The target is a DUF722 domain-containing protein from Weissella muntiaci, possibly just one domain of it: MARKDNKMADKIDKILQSYFSGDMAKDIEARKEFVNVRGRVDDVTLENDPQLLVMQHHFNICKMWTDDLPGIRLEVIGGIYKKELTWLEASFEYNVSRTTIAEWRNLLKRHIKPWLFISTNENNK

The starting binder is a nanobody of 126 residues: QVQLQESGGGLVQAGGSLRLSCAASGSISSFFAMGWYRQAPGKEREFVAGIIFNTAANYADSVKGRFTISRDNAKNTVYLQMNSLKPEDTAVYYCAVRRGKAPTLASLFTESGAYWGQGTQVTVSS

In silico complex, binder last:
């Protein structure tokens, strides 16, 4: 049974992968540097660059929902998203079922999903 | 443990502008949401605008495009810039602060359990 929300689930997985790998933080800093250089020409600032605002919003959501995760759950979810652990390796190393790992991931994704539909400043006009 | 001080209300002609401010003190973090509600005479209190972090704002449909919420996290202060004011915007405006984790963003801004300010009157004359 194909579900129409599979594309949203893939987007959340990509956001979490970028967050846990550190790529999101690196991309935010690279974007800040780009805006600082370009802003001398285009009057674009760190406060009004649409791409930077979206990236920062996604970072804040991920941080808010992951900062308080139990340590084992954070290690397993983080390891899987960083592609440092397979599901089987995580199950074996942490003595938890793959079903439990799926439940942990799915709960995190359910918490994050409603927050991603809030566009930063774009819907406020 | 959170105290709120509102300011900026007053009387203004239709089409005019006002800026409300609300300073919060006490135990506040960037993960707390801050927002504005209003209550007109004979009506229930309604959500106007809310913000979490300094990047995620939500507005009631009736104020979209006219009102802008912003937040200065260093001062723990939320602002509501109200432009193109209408007589229907006449109400007591309340600042509210609450914990940001919620099942949905909508429940964040409609749930009880917030700290509330005493309110500031906004009156828009024709």
């Amino acid at each position: 049974m194909a579900r129409k929300d599979n594309k949203m689930a893939d987007k959340i997985d990509k956001i979490l992968q970028s967050y846990f790998s550190g790529d999101m933080a690196k991309d935010i800093e690279a974007r800040k540097e780009f805006v600082n250089v370009r802003g001398r020409v285009d009057d674009v600032t760190l406060e009004n660059d649409p791409q930077l605002l979206v990236m920062q919003h996604h970072f804040n959501i991920c941080k808010m929902w992951t900062d308080d995760l139990p340590g084992i759950r954070l290690e397993v979810i983080g390891g899987i998203y960083k592609k440092e652990l397979t599901w089987l390796e995580a199950s074996f190393e942490y003595n938890v079922s793959r079903t439990t790992i799926a439940e942990w991931r799915n709960l995190l994704k359910r918490h994050i999903k409603p927050w991603l539909f809030i566009s930063t400043n774009e819907n406020n006009k | 443990q959170v105290q709120l001080q509102e300011s900026g209300g007053g009387l203004v002609q239709a089409g005019g502008s006002l800026r409300l401010s609300c300073a919060a003190s006490g135990s506040i973090s960037s993960f707390f949401a801050m927002g504005w509600y209003r209550q007109a005479p004979g009506k229930e209190r309604e959500f106007v605008a809310g913000i979490i972090f300094n990047t995620a704002a939500n507005y009631a449909d009736s104020v979209k495009g006219r009102f802008t919420i912003s937040r200065d996290n260093a001062k723990n202060t939320v602002y509501l810039q109200m432009n193109s004011l209408k007589p229907e915007d006449t109400a007591v405006y309340y600042c509210a602060v609450r914990r940001g984790k919620a099942p949905t963003l909508a429940s964040l801004f409609t749930e009880s359990g917030a700290y509330w300010g005493q309110g500031t009157q906004v009156t828009v004359s024709s």

The site on the target comprises L53, Q56, H57, N60, I61, M64, W65, P114 and W115 in helices, and D68, I118, S119, T120, N123 and N124 in loops. Numbering runs sequentially along each chain and follows no antibody scheme. CDR1, CDR2 and CDR3 are the nanobody's binding loops.

All structures and effects on binding here are computed, not measured. Each trial alters the running best, at first the starting binder, and its changes are carried forward only if the prediction improves.

Trial 1. What is the predicted binding outcome of I to Y at position 52? This residue sits in CDR2, but its contacts are unknown because the starting binder cannot be placed reliably on the target.

Result: A reduction, so isoleucine stays. The variant has no reliable placement either, leaving no contacts to explain the loss.

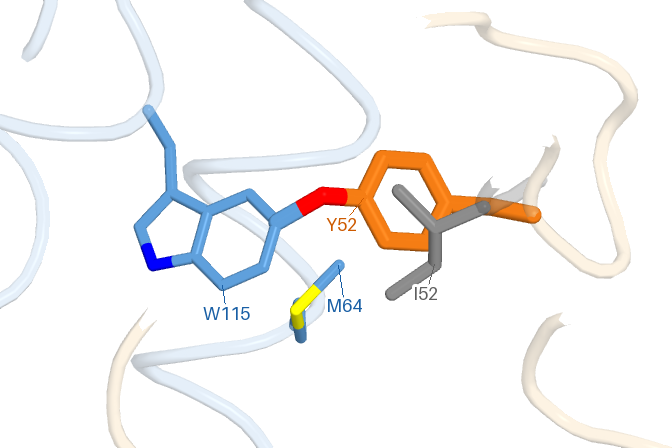
I to Y at position 52, with the old side chain gray, the new one orange, and target M64 and W115 blue. These views use one predicted model apiece and draw its polar contacts as dashes; some don't hold up in repeat predictions, and the text doesn't count them.

Trial 2. Does A to Y at position 57 leave predicted binding intact? The partners of this small CDR2 residue are likewise uncertain.

Result: Yes, essentially untouched. The much larger side chain does not settle where the binder sits, and the change is not kept.

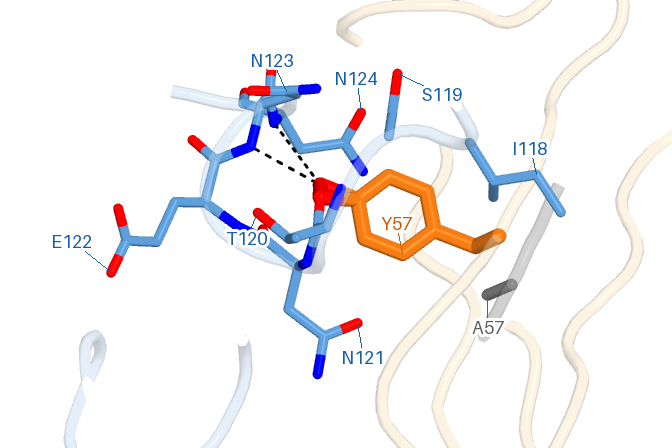
A to Y at position 57, with the target stretch from I118 to N124.

Trial 3. In which direction does A to F at position 56 push predicted binding? This neighboring CDR2 alanine also has no contacts that can be trusted.

Result: Upward, and the variant becomes the running best. Binder F56 lies against target W115 and I118. A phenyl ring offers far more nonpolar surface than a methyl group, which probably gives the loop a foothold on these hydrophobic residues.

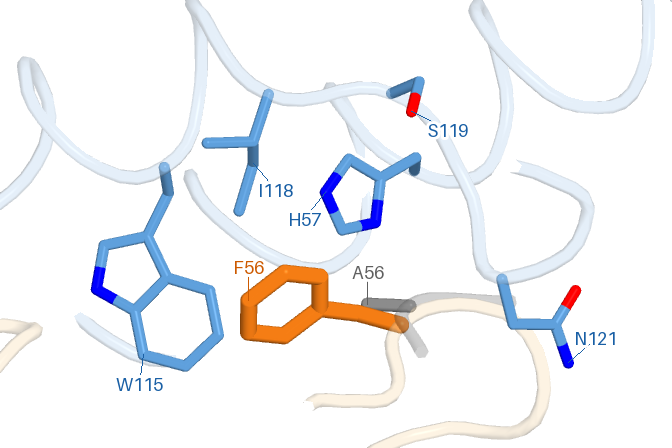
A to F at position 56, with target H57, W115, I118, S119 and N121.

Trial 4. Can N to Y at position 58, together with T to S at position 104, be regarded as beneficial for predicted engagement of the target? Neither binder N58 in CDR2 nor T104 in CDR3 touches the target consistently.

Result: Yes, it is highly beneficial, and both changes join F56 in the running best. Binder Y58 rests on target T120 and N124, while S104 only grazes target W115. The binder repositions, bringing its F32 against target M64, W65 and W115. Its F31 leaves target K63 and M64, and its F53 leaves target W115. The tyrosine's longer reach may favor this arrangement, but neither change is tested alone.

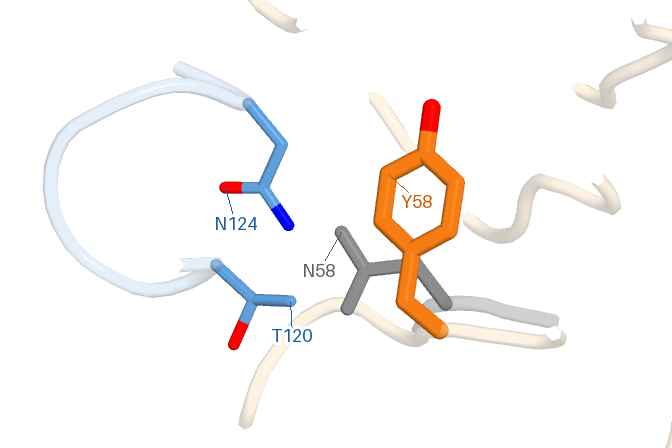
N to Y at position 58, with target T120 and N124 and the old binder laid onto the new pose.

Trial 5. What is the predicted binding outcome of I to F at position 52? In the running best, this CDR2 isoleucine nestles against target H57 and W115.

Result: A large reduction, so the change is dropped. The ring keeps both partners and adds target I118, which binder Y58 also reaches. However, the pose moves, and binder T55 loses its packing with target Q56 and H57 and its hydrogen bond to H57. Extra bulk here seems to cost a neighbor its fit.

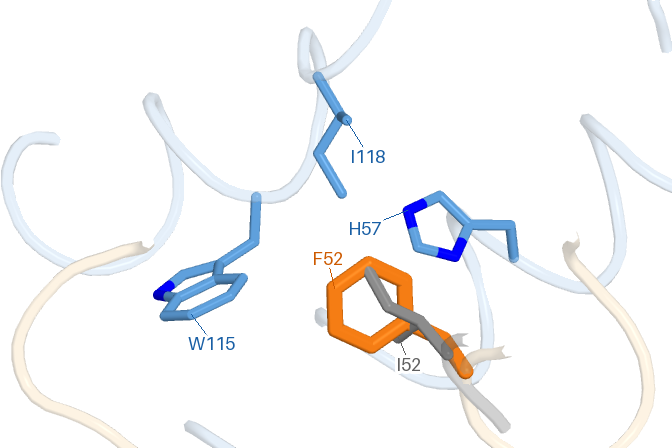
I to F at position 52, with target H57, W115 and I118.

Trial 6. Does F to W at position 32 leave predicted binding intact? This CDR1 ring meets a hydrophobic cluster of target I61, M64, W65 and W115.

Result: No, it impairs it severely. Binder W32 finds no stable contact. As the binder shifts, its F31 returns to target K63 and M64 and its F53 to target W115, while its I52 and T55 lose their packing on target H57. The larger indole probably cannot fit where the phenyl ring does.

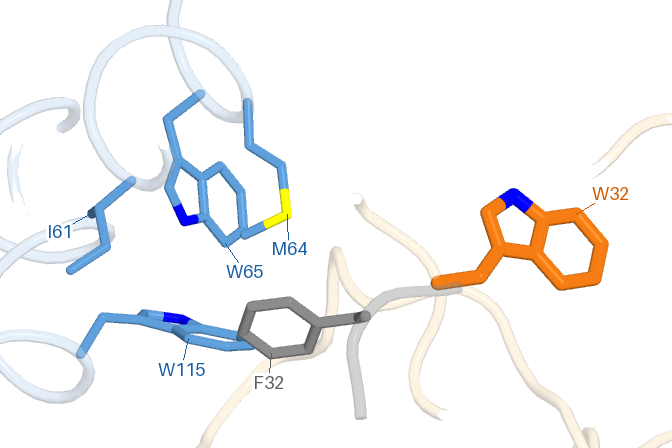
F to W at position 32, with target I61, M64, W65 and W115.

Trial 7. In which direction does T to S at position 55 push predicted binding? This CDR2 threonine packs against target Q56 and H57 and hydrogen bonds to H57.

Result: Sharply downward. Serine merely brushes target L53, H57 and N60. In the altered pose, binder K101 gains a hydrogen bond to the backbone of target M64, and binder L105 loses target N123. Serine retains a hydroxyl, so threonine's methyl group likely matters, both for packing and for aiming that hydroxyl.

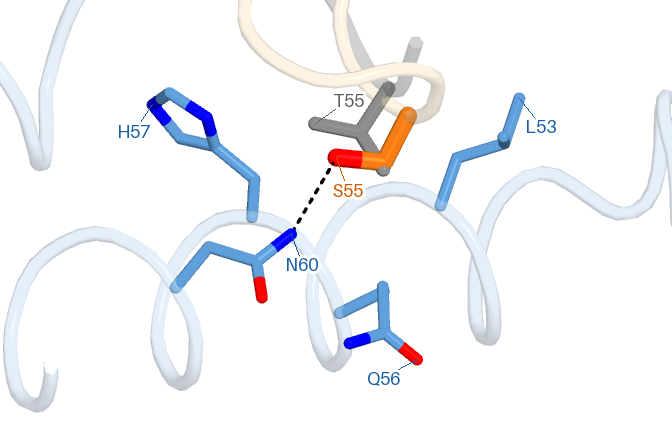
T to S at position 55, with target L53, Q56, H57 and N60.

Trial 8. Can N to H at position 54 be regarded as beneficial for predicted engagement? This CDR2 asparagine makes only glancing contact with target L53.

Result: No, it is strongly detrimental. The histidine has no consistent partner, and so small a difference in contacts does not explain so large a loss. Asparagine may help shape the loop.

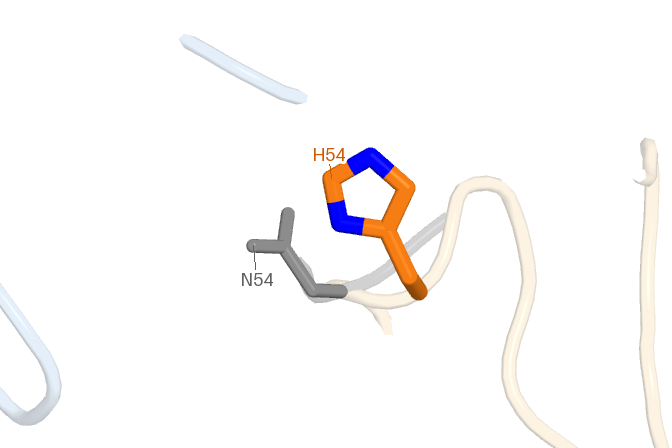
N to H at position 54, with no target residue near enough to draw.

Trial 9. What is the predicted binding outcome of T to S at position 55 with K to R at position 101? Binder T55 engages target Q56 and H57. Binder K101, in CDR3, lies along target M64 and W65 and forms a salt bridge with target D68.

Result: A large reduction, with no dependable pose. Arginine preserves the positive charge but does not rescue the serine variant. Since serine alone is already very damaging, arginine's own effect is unclear.

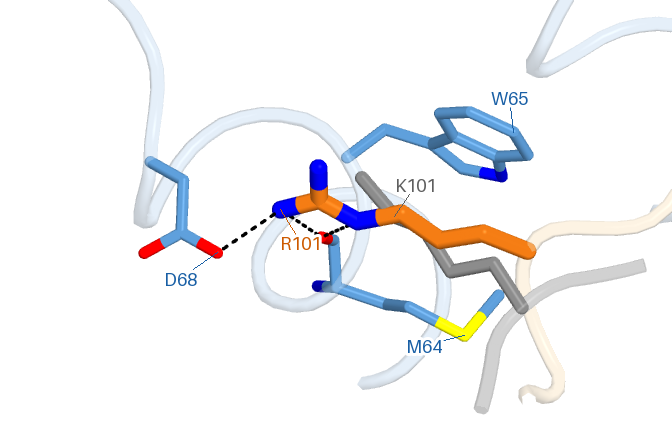
K to R at position 101, with target M64, W65 and D68.

Trial 10. Does L to Q at position 105 leave predicted binding intact? This CDR3 leucine touches target W115, I118, T120 and N123.

Result: No, it impairs it greatly. Glutamine keeps only W115 of those partners and adds a hydrogen bond to the backbone of target F117. The binder moves, its F32 losing target M64, W65 and W115 as its F31 meets target K63, M64 and D67. The new polar bond apparently cannot replace leucine's branched, nonpolar fit.

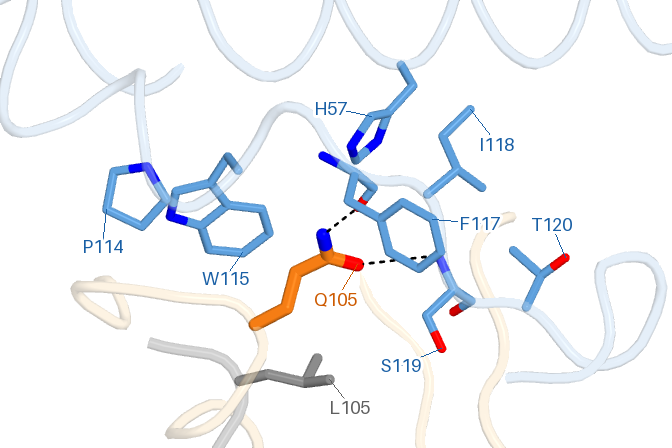
L to Q at position 105, with target residues including W115, F117, I118 and T120.

Trial 11. In which direction do F to L at position 56 and L to R at position 108 push predicted binding? Binder F56 covers target H57, I118 and T120 in the running best, and binder L108, in CDR3, leans on target W115.

Result: Steeply downward. With the pose displaced, binder L56 contacts target V54 and H57, R108 has no steady partner, and L105 loses target N123. The loss of the ring, the charge at a formerly nonpolar contact, or both could be responsible.

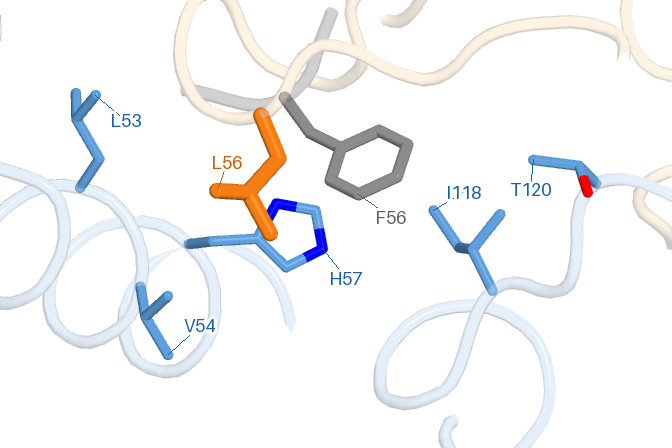
F to L at position 56, with target L53, V54, H57, I118 and T120.

Trial 12. Can F to R at position 53 with Y to R at position 59 be regarded as beneficial for predicted engagement? In CDR2, F53 sits on target N60, I61 and M64, while Y59 just skims target N124.

Result: No, it is highly detrimental, and the binder's placement becomes uncertain. A charged group probably suits target I61 and M64 poorly, though the effects of the two arginines cannot be separated.

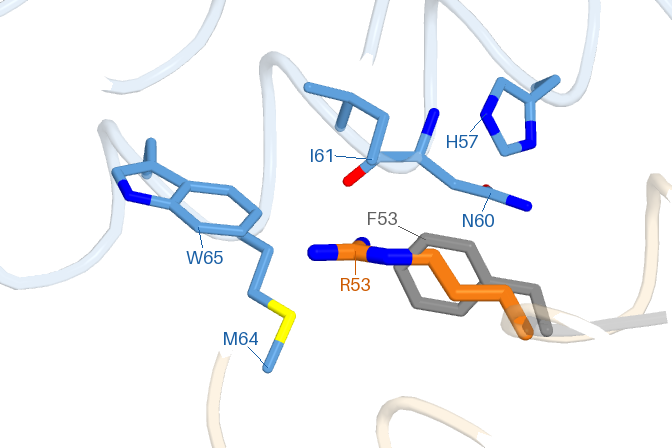
F to R at position 53, laid onto the earlier design's pose, with target H57, N60, I61, M64 and W65.

Trial 13. What is the predicted binding outcome of I in place of that ring, F to I at position 53? Here only the residue facing target N60, I61 and M64 changes.

Result: A large reduction, without a trustworthy pose to inspect. Isoleucine is also hydrophobic, which suggests that this helical surface needs the ring's reach or flat shape as well.

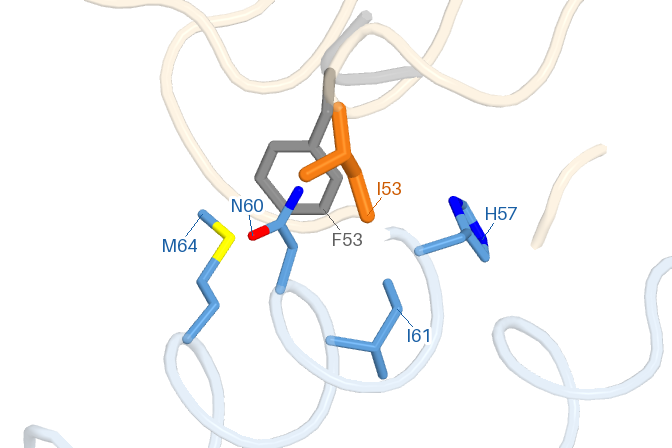
F to I at position 53, laid onto the earlier design's pose, with target H57, N60, I61 and M64.

Trial 14. Does K to L at position 101 leave predicted binding intact? The lysine runs past target M64 and W65 and pairs its charged tip with target D68.

Result: No, it impairs it severely, and no reliable pose emerges. Leucine offers nonpolar surface but is shorter and cannot form a salt bridge, so reach, charge or both probably matter.

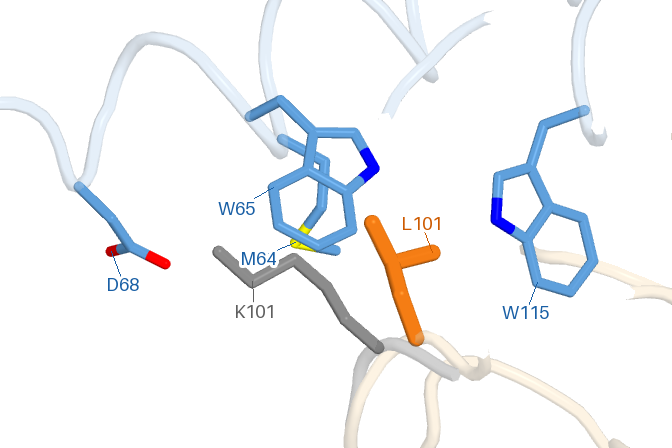
K to L at position 101, with target M64, W65, D68 and W115.

Trial 15. In which direction do F to T at position 32 and L to F at position 105 push predicted binding? Both binder residues touch target W115, with F32 also on target I61, M64 and W65, and L105 on target I118, T120 and N123.

Result: Far downward, leaving the pose unresolved. Threonine may underfill one spot while phenylalanine crowds the other, but neither can be singled out.

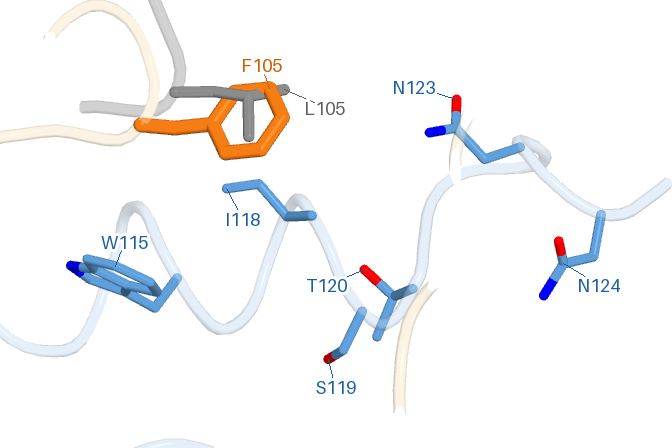
L to F at position 105, with target W115, I118, S119, T120, N123 and N124.

Trial 16. Can Y to H at position 58 with L to W at position 108 be regarded as beneficial for predicted engagement? Binder Y58 contacts target T120 and N124, and binder L108 contacts target W115.

Result: No, it is very detrimental, and no new contacts can be assigned with confidence. Histidine may cover the target loop less well, or tryptophan may be too bulky beside target W115.

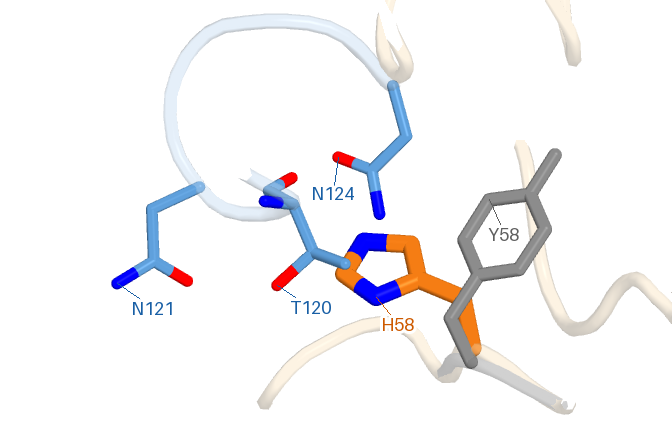
Y to H at position 58, laid onto the earlier design's pose, with target T120, N121 and N124.

Trial 17. What is the predicted binding outcome of F to Y at position 53? The change adds a hydroxyl to the ring that lies on target N60, I61 and M64.

Result: A large reduction. The tyrosine holds no steady contact with the target. Its hydroxyl may lack room or be costly to bury. Together with the arginine and isoleucine variants, this points to a preference for a plain, nonpolar ring.

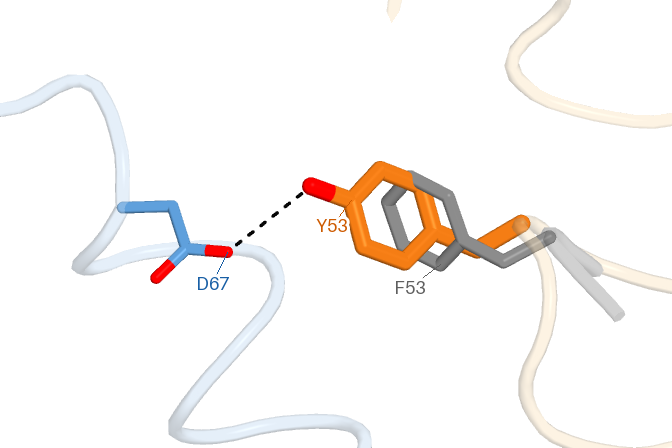
F to Y at position 53, with target D67 and the old binder laid onto the new pose.

Trial 18. Do L to P at position 105 and L to D at position 108 leave predicted binding intact? Both CDR3 leucines press on target W115, and L105 also reaches target I118, T120 and N123.

Result: No, they impair it greatly, and the binder has no clear placement. Proline may distort the loop, while aspartate would put a charge beside an aromatic surface. Either could account for the loss.

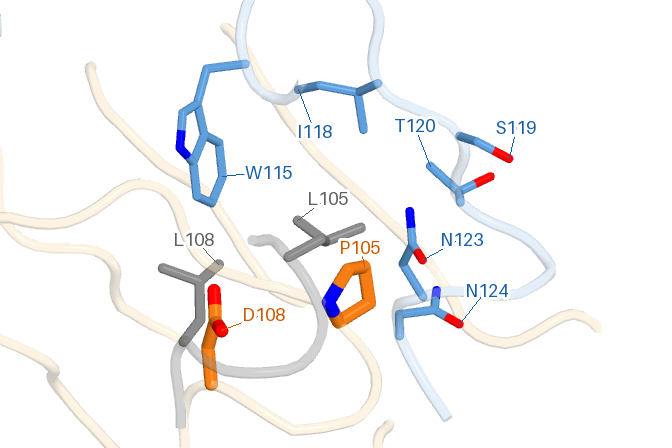
L to P at position 105 and L to D at position 108, laid onto the earlier design's pose, with target residues including W115, I118, T120 and N123.

The overall best is the design from trial 4, predicted to bind far better than the start and with a confidently modelled interface. It carries A to F at position 56, N to Y at position 58 and T to S at position 104: QVQLQESGGGLVQAGGSLRLSCAASGSISSFFAMGWYRQAPGKEREFVAGIIFNTFAYYADSVKGRFTISRDNAKNTVYLQMNSLKPEDTAVYYCAVRRGKAPSLASLFTESGAYWGQGTQVTVSS

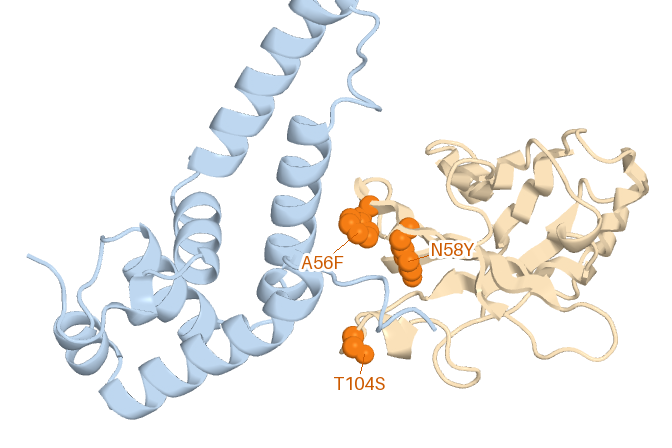
The whole final complex, with the target pale blue, the binder pale orange, and side chains that differ from the start as orange spheres.

The predictions favor a binder that covers target I61, M64, W65, W115 and I118 with closely fitted nonpolar side chains. That means phenylalanine at binder positions 32, 53 and 56, isoleucine at 52, and leucine at 105 and probably 108, which is only tested alongside other changes.

Around this core, they favor threonine at 55 to hydrogen bond with target H57, lysine at 101 to pair with target D68, and probably tyrosine at 58 to cover target T120 and N124. In the model, the backbone of binder A102 also hydrogen bonds to target W115, that of binder A106 bonds to the backbone of target N123, and binder framework residue F47 meets target N124, though these positions are untested.

The predictions disfavor larger rings at 32 and 52, a hydroxyl or loss of the ring at 53, histidine at 54, serine at 55, leucine at 101 and glutamine at 105. On this surface, even one methyl or hydroxyl group can cost much of the predicted binding, and a new contact is unlikely to help if it pulls other residues off the target.